# Mutational analysis of an antibody Fv against a YlxR domain-containing protein

Target, a YlxR domain-containing protein: MVRRALPERTCVGCRSRAPARELLRIVAVGDGAGHSLRPDPTRRLPGRGAHVHPDPACFAQAVRRRAFGRALRVTGVPDHGELAKHLDAPTTTSGQPDRTRVASKVGRPT

Starting Fv, numbered sequentially along each chain: VH: QVQLQQPGSELVRPGASVKLSCKASGYSLLIKYQHWVKQRPGQGLEWIGNIFPLFGIINYNEKFKRKATLTVDTSSNTAYMELSSLTSEDSAVYFCTVRGLAYWGQGTSVTVSS VL: DVVMTQTPLSLPVSLGDQASISCRSSQSLLDYYGTNDLHWYLQKPGQSPKLLIYKASNRFSGVPDRFSGSGSGTDFTLKISRVEAEDLGVYFCSQDLQIPYTFGGGTKLEIK

Predicted starting complex, target first:
Amino acid sequence: MVRRALPERTCVGCRSRAPARELLRIVAVGDGAGHSLRPDPTRRLPGRGAHVHPDPACFAQAVRRRAFGRALRVTGVPDHGELAKHLDAPTTTSGQPDRTRVASKVGRPT
Amino acid sequence: QVQLQQPGSELVRPGASVKLSCKASGYSLLIKYQHWVKQRPGQGLEWIGNIFPLFGIINYNEKFKRKATLTVDTSSNTAYMELSSLTSEDSAVYFCTVRGLAYWGQGTSVTVSS
Amino acid sequence: DVVMTQTPLSLPVSLGDQASISCRSSQSLLDYYGTNDLHWYLQKPGQSPKLLIYKASNRFSGVPDRFSGSGSGTDFTLKISRVEAEDLGVYFCSQDLQIPYTFGGGTKLEIK
């Protein structure tokens, strides 16, 4: 019997695999006119997810390579406004993106 | 530890421009909004706008979009706000702030003197 | 623009009193996640604002537990259970749900 503690996902920035709890899950949401990236820190939102380390280097690589749109299979350049607000939120810890909301349930596979 | 360093005061003439600086230390502004807030004496707080360098997002309060220009130099981790065509209405303290307005600089007091 | 209305404008107290400050928004501050984008600040004379409460009810780091925030949607309250001298100053609520971000007009907490 294989014991599996947590699923792994590929970071779309650095392309390394990591446990899902170490990555921010992002989904695309659309309104017919275009798509937005929606952060899913509790990994509860339905649909295809893209995963990224919550650090500047991985975000920069993902943006430079247009990796979010490709991983989420959306056309055009998605709106980053919700993601930007999420990265800016106050936290009770250091200046890092919020990693304290690790869901206890397995995230959705992509 | 997040720190935002602003010069204490600027004395400028009407009609001129001034470029205010805000040097961040303790983390990178690349993936953060840098916000600017105005406070005139005896008045409340007014949000001027913000800039998110990684995504190329700049938002202005409509009231300030013809007054203020926001930039960030990510290599020096410093945010700038240029105020143009200064009048006495621009005399105020200008704060830079980050992390959803959780961390604030000490503010730069701008005095426009005729 | 979302209008933020604070009451009272001035709140005279004696040290040790309870204090309560109201903030009302012109529209709901609930975001998609069901959290309120409403924040509370204290500004002491000659200082920058300091964050006290974020997302309506969460105390920021280093904020004493005598401060508490409550409310949802459009109606929010900041409470101080026992006012100390260091609590005197001007309190602001703010919203960052919609651009432009807006602040309440302030409530001055002062000794009567």

All structures and binding outcomes here are computational predictions, and none is an experimental measurement.

## 1. VH F55N/VL L97W

VH F55, in CDR-H2, lies against target V63, H80, L83, A84 and L87, while VL L97 grazes target K85. Adding F55N/L97W should make binding much weaker, so the starting Fv remains the parent. VH N55 hydrogen-bonds to target H80, VL W97 stays peripheral, and the Fv repositions. The likely cost is that a small amide cannot cover this mostly hydrophobic patch.

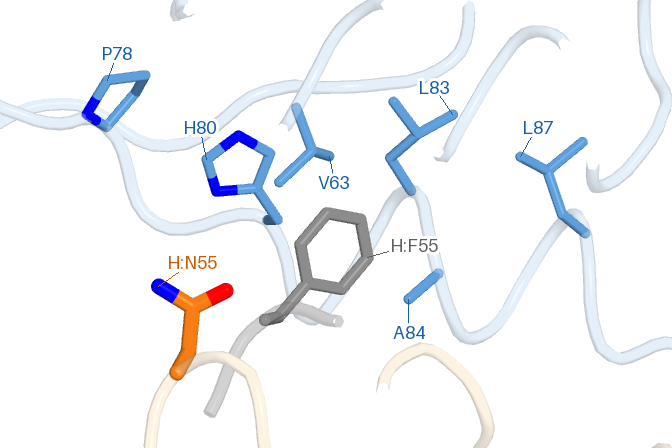
VH F55N near target V63, H80, L83, A84 and L87, with the old side chain gray, the new one orange and the target blue. Here and below, any dashes link polar atoms that lie close in one sampled model; the text follows the consensus of the predictions, so the two can differ.

## 2. VH F52V/A102L

VH F52, in CDR-H2, rests on target A84 and L87, and VH A102 in CDR-H3 brushes target P90. The F52V/A102L variant is predicted to engage the target less strongly than the parent and is dropped. VH V52 scarcely reaches target A84, and VH L102 adds little. Both VH 52 and VH F55 lose target L87, suggesting that valine is too short to sustain the hydrophobic cluster.

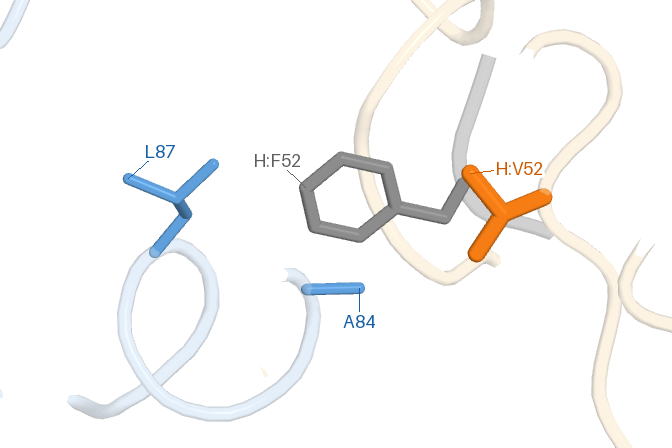
VH F52V with target A84 and L87.

## 3. VH H35F/R99S

VH H35 (CDR-H1) and the backbone of VH R99 (CDR-H3) hydrogen-bond to target D88, and the arginine also bonds to target T91. The Fv bearing H35F/R99S is expected to bind less tightly, and the parent stands. These bonds disappear as the Fv shifts. Phenylalanine cannot donate a hydrogen bond to a carboxylate, which may explain the loss, although serine could contribute.

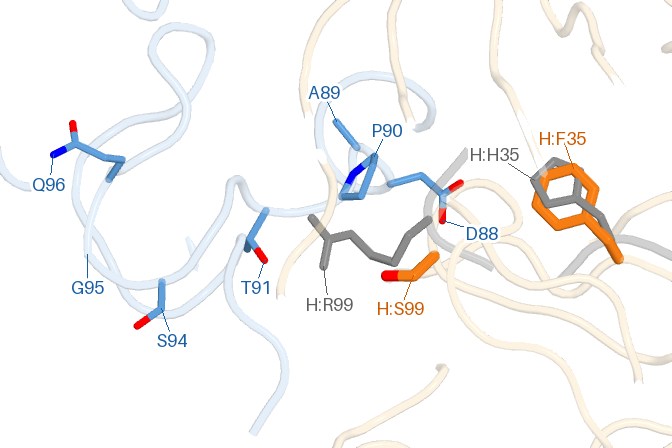
VH H35F and R99S near target D88, P90 and T91.

## 4. VH Y33F/VL I99V

VH Y33, in CDR-H1, contacts target A84 and D88 and bonds to the latter through its backbone. VL I99 has no stable target contact. Y33F/I99V helps predicted binding, and this mutant becomes the parent. VH F33 preserves the tyrosine's interactions, so the hydroxyl appears dispensable, and VL V99 stays off the interface. New packing of VH R99 against target T91 and VL F60 against target P90 may account for the gain, which cannot be assigned to either mutation alone.

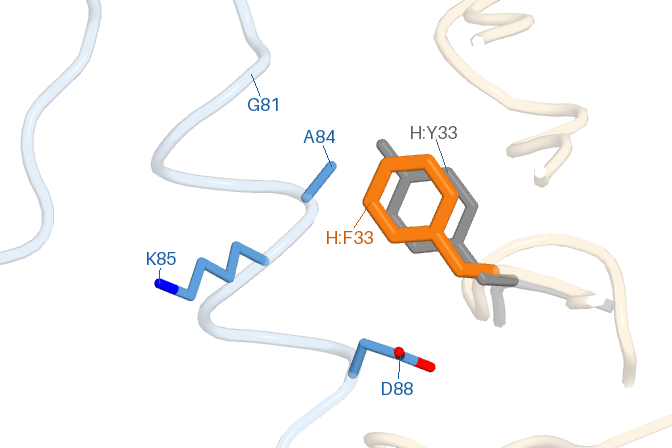
VH Y33F beside target A84, K85 and D88.

## 5. VH K32R/VL Y32S

VH K32, in CDR-H1, hydrogen-bonds to the backbone of target L87, and VL Y32 in CDR-L1 leans on target R38 and L45. Relative to the parent, K32R/Y32S gives a roughly equivalent predicted binder and is not adopted. The Fv moves, VH R32 forms a salt bridge with target D98, and VL S32 leaves the interface. New polar contacts may offset the lost ones.

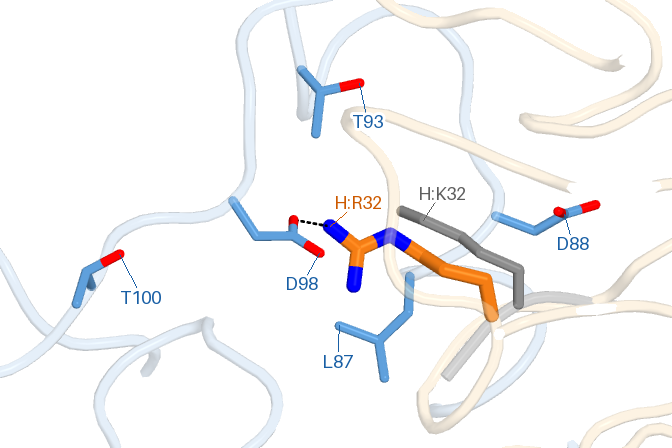
VH K32R with target L87, D88 and D98.

## 6. VH F55Y/VL Y32D

VH F55 covers the patch around target V63, L83 and L87, while VL Y32 meets target R38 and L45. Introducing F55Y/Y32D should weaken binding greatly, and the parent is kept. The complex cannot be modelled reliably, so the new contacts are unknown. A hydroxyl in the hydrophobic patch or a charge near target L45 could be responsible.

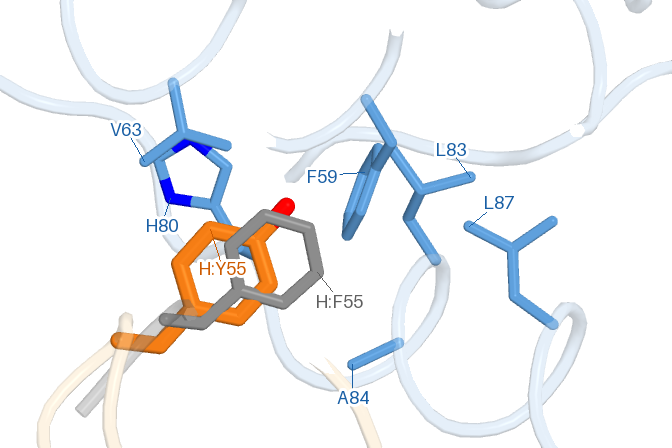
VH F55Y and the target patch including V63, L83 and L87.

## 7. VH I57Y/VL S61H

VH I57, in CDR-H2, touches target H80, and VL S61 in CDR-L2 skims target T92. The I57Y/S61H variant is predicted to engage the target less strongly than the parent and is set aside. VH Y57 gains hydrogen bonds to target D79 and the backbone of H80 and G81, while VL H61 remains marginal. However, the Fv shifts and VH F55 loses target L87. The larger ring may win its contacts at the expense of the neighboring fit.

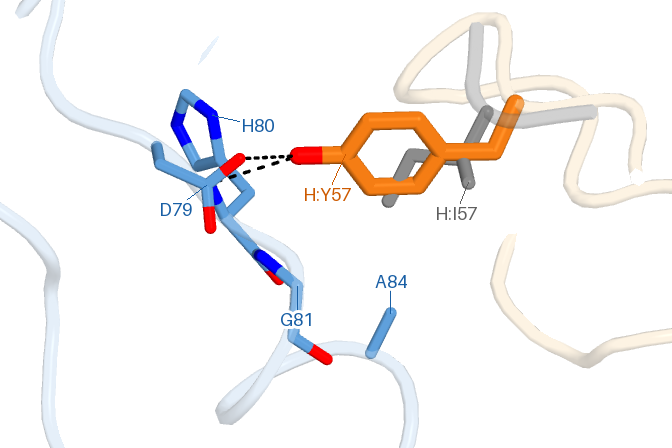
VH I57Y near target D79, H80, G81 and A84.

## 8. VH F52I/VL Y33I

VH F52 contacts target A84 and L87, and VL Y33 in CDR-L1 hydrogen-bonds to the backbone of target P39. With F52I/Y33I, the Fv is expected to bind less tightly, so the parent is unchanged. VH I52 only grazes target A84, VL I33 moves against target P41, and VH K32 and F33 lose their hydrogen bonds. Like valine, isoleucine seems unable to replace the ring at VH 52, though the VL mutation may share the cost.

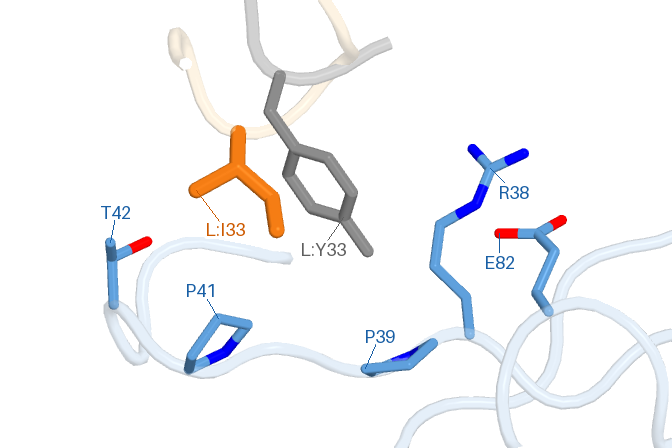
VL Y33I with target R38, P39 and P41.

## 9. VL Y33I/Y54F

VL Y33 bonds to the target P39 backbone, and framework residue VL Y54 rests against target P90. Y33I/Y54F hurts predicted binding and is not retained. VL I33 again meets target P41, with VL Y32 taking over the bond to P39. VL F54 spreads across target P90, T91 and T92, but VH R99 and VL F60 lose their packing there. Both mutants carrying VL Y33I fare worse, suggesting that tyrosine holds this loop in a better position.

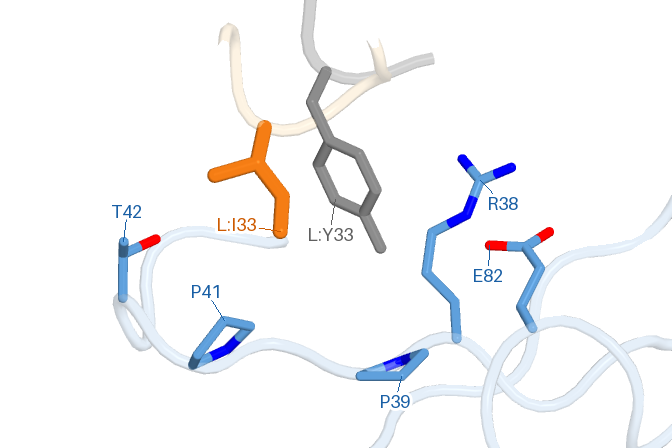
VL Y33I among target R38, P39, P41 and T42.

## 10. VH K32R/Y103H

VH K32 bonds to the target L87 backbone, and VH Y103 in CDR-H3 lightly touches target T91 and T93. K32R/Y103H leaves the Fv about as good a predicted binder as the parent, which is retained. VH R32 again pairs with target D98, and VH H103 contacts target S94. Either basic residue seems acceptable at VH 32, perhaps because each finds a polar partner.

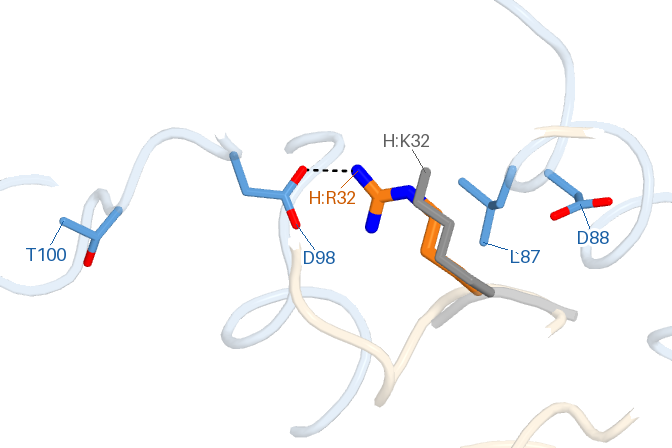
VH K32R near target L87, D98 and T100.

## 11. VH Y27R/VL F60N

VH Y27, in CDR-H1, makes no lasting target contact, whereas VL F60 in CDR-L2 touches target P90. Adding Y27R/F60N should make little difference to binding, and the parent stays. VH R27 reaches target G95 and VL N60 disengages. Both contacts are probably too peripheral to matter much.

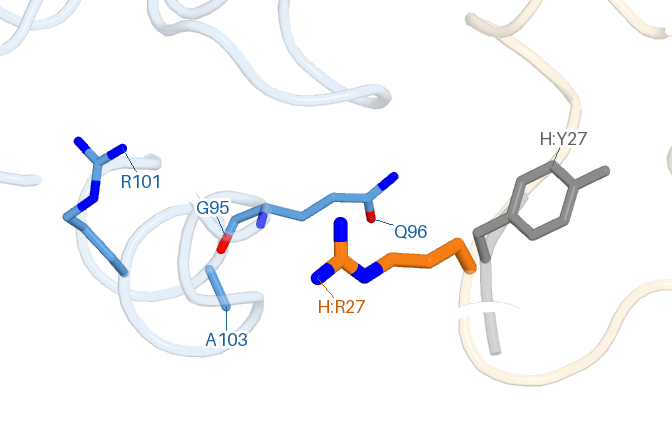
VH Y27R with target G95, Q96 and R101.

## 12. VL Y54G/L97Y

VL Y54 lies against target P90, and VL L97 in CDR-L3 is just within reach of target K85. The Y54G/L97Y variant is predicted to bind about as strongly as the parent and is not carried forward. VL G54 and L51 both lose target P90, while VL Y97 gains no firm contact. Nothing visibly compensates, so packing against this proline may contribute little.

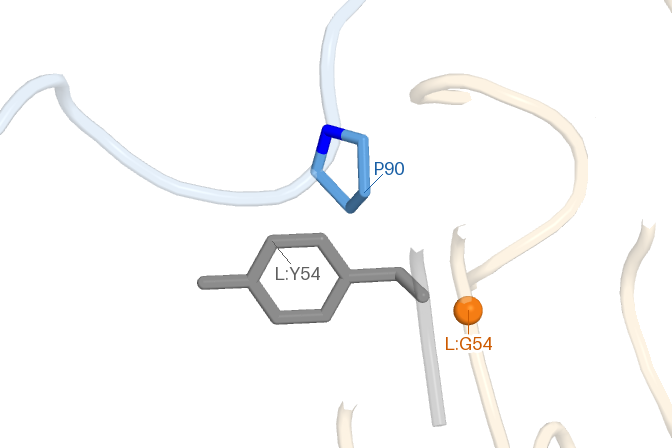
VL Y54G and target P90.

## 13. VH R99N/VL D37N

VH R99 bonds to target D88 through its backbone and also engages target T91. VL D37, in CDR-L1, forms a salt bridge with target K85. The Fv bearing R99N/D37N is expected to bind more tightly and becomes the parent. As the Fv resettles, VH N99 keeps the bond to target D88 and adds one to the target A89 backbone, while VL N37 hydrogen-bonds to target K85. A compact amide may suit the target backbone here, whereas the serine of mutant 3 made no such bond. The two mutations' contributions are not separated.

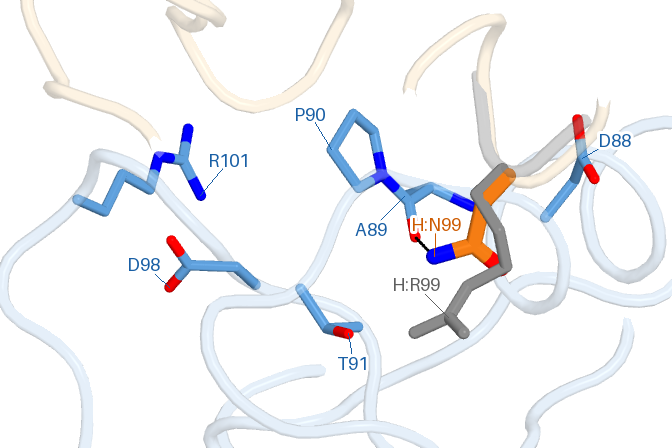
VH R99N with target D88, A89, P90 and T91.

## 14. VH L30P/I57Y

VH L30, in CDR-H1, brushes target P56 and A60, and VH I57 contacts target H80. L30P/I57Y severely hurts predicted binding, so mutant 13 remains the parent. VH P30 makes no stable contact, and VH Y57 bonds to the target G81 backbone. VH I31 loses target F59, and VH K32 and F33 lose their hydrogen bonds. Proline may distort CDR-H1, compounding the penalty suspected for tyrosine in mutant 7.

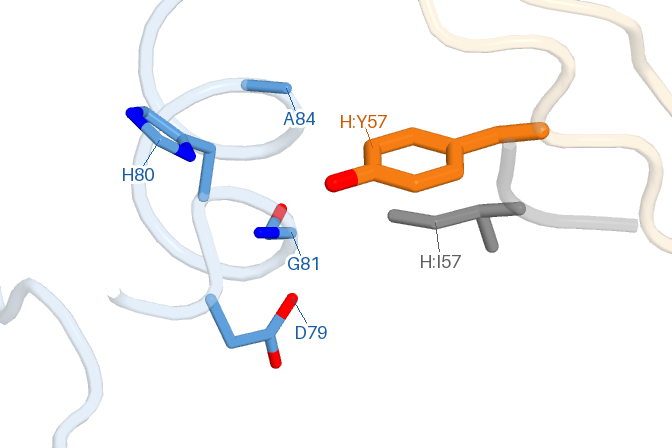
VH I57Y beside target H80 and G81.

## 15. VH F52H/VL T35V

VH F52 sits against target A84 and L87, while VL T35 in CDR-L1 has no persistent target contact. Relative to the parent, F52H/T35V gives a poorer predicted binder and is dropped. VH H52 keeps target A84 but loses L87, VL V35 stays clear of the target, and VH N99 loses its bond to target D88. A smaller, more polar ring seems inadequate, consistent with the other VH 52 variants.

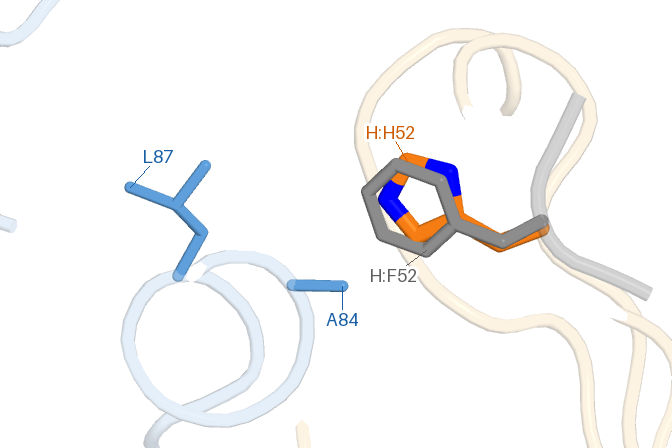
VH F52H against target A84 and L87.

## Final design and target preferences

Mutant 13, carrying VH Y33F/R99N and VL D37N/I99V, is the best design. Its interface is confidently modelled, and it is predicted to bind far better than the starting Fv.

Final Fv: VH: QVQLQQPGSELVRPGASVKLSCKASGYSLLIKFQHWVKQRPGQGLEWIGNIFPLFGIINYNEKFKRKATLTVDTSSNTAYMELSSLTSEDSAVYFCTVNGLAYWGQGTSVTVSS VL: DVVMTQTPLSLPVSLGDQASISCRSSQSLLDYYGTNNLHWYLQKPGQSPKLLIYKASNRFSGVPDRFSGSGSGTDFTLKISRVEAEDLGVYFCSQDLQVPYTFGGGTKLEIK

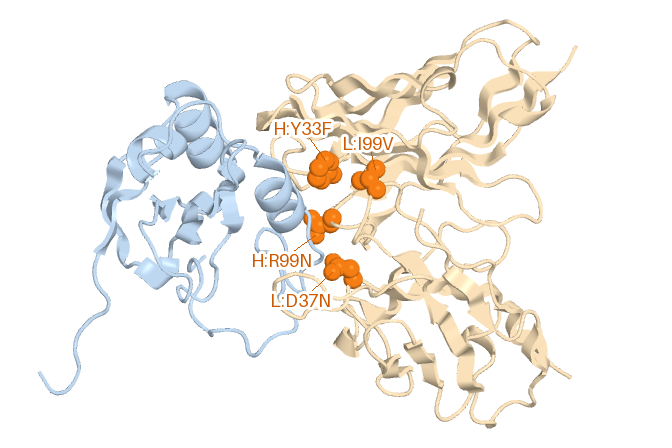
The final complex, with the target pale blue, the Fv pale orange and side chains that differ from the start as orange spheres.

The predictions favor hydrophobic coverage of the helical surface formed by target F59, A60, V63, L83, A84 and L87. Phenylalanines at VH 33, 52 and 55 supply it, supported by VH I31 and L54, with VH I57 at target H80. Beside this patch, they favor hydrogen-bond donors around target D88, namely VH H35 and the backbones of VH F33, N99 and G100. Asparagines at VH 99 and VL 37 together suit target A89 and K85, so a salt bridge to the lysine appears unnecessary. Either lysine or arginine serves at VH 32, and tyrosine is preferred at VL 33, near target P39. Contacts with target P90 seem more expendable.

Although mutations were only tested in pairs, the predictions argue against smaller or more polar residues at VH 52 and 55, tyrosine at VH 57, proline at VH 30 and removal of the donor at VH 35. They do not favor extra contacts gained at the expense of the fit around target L87 and D88.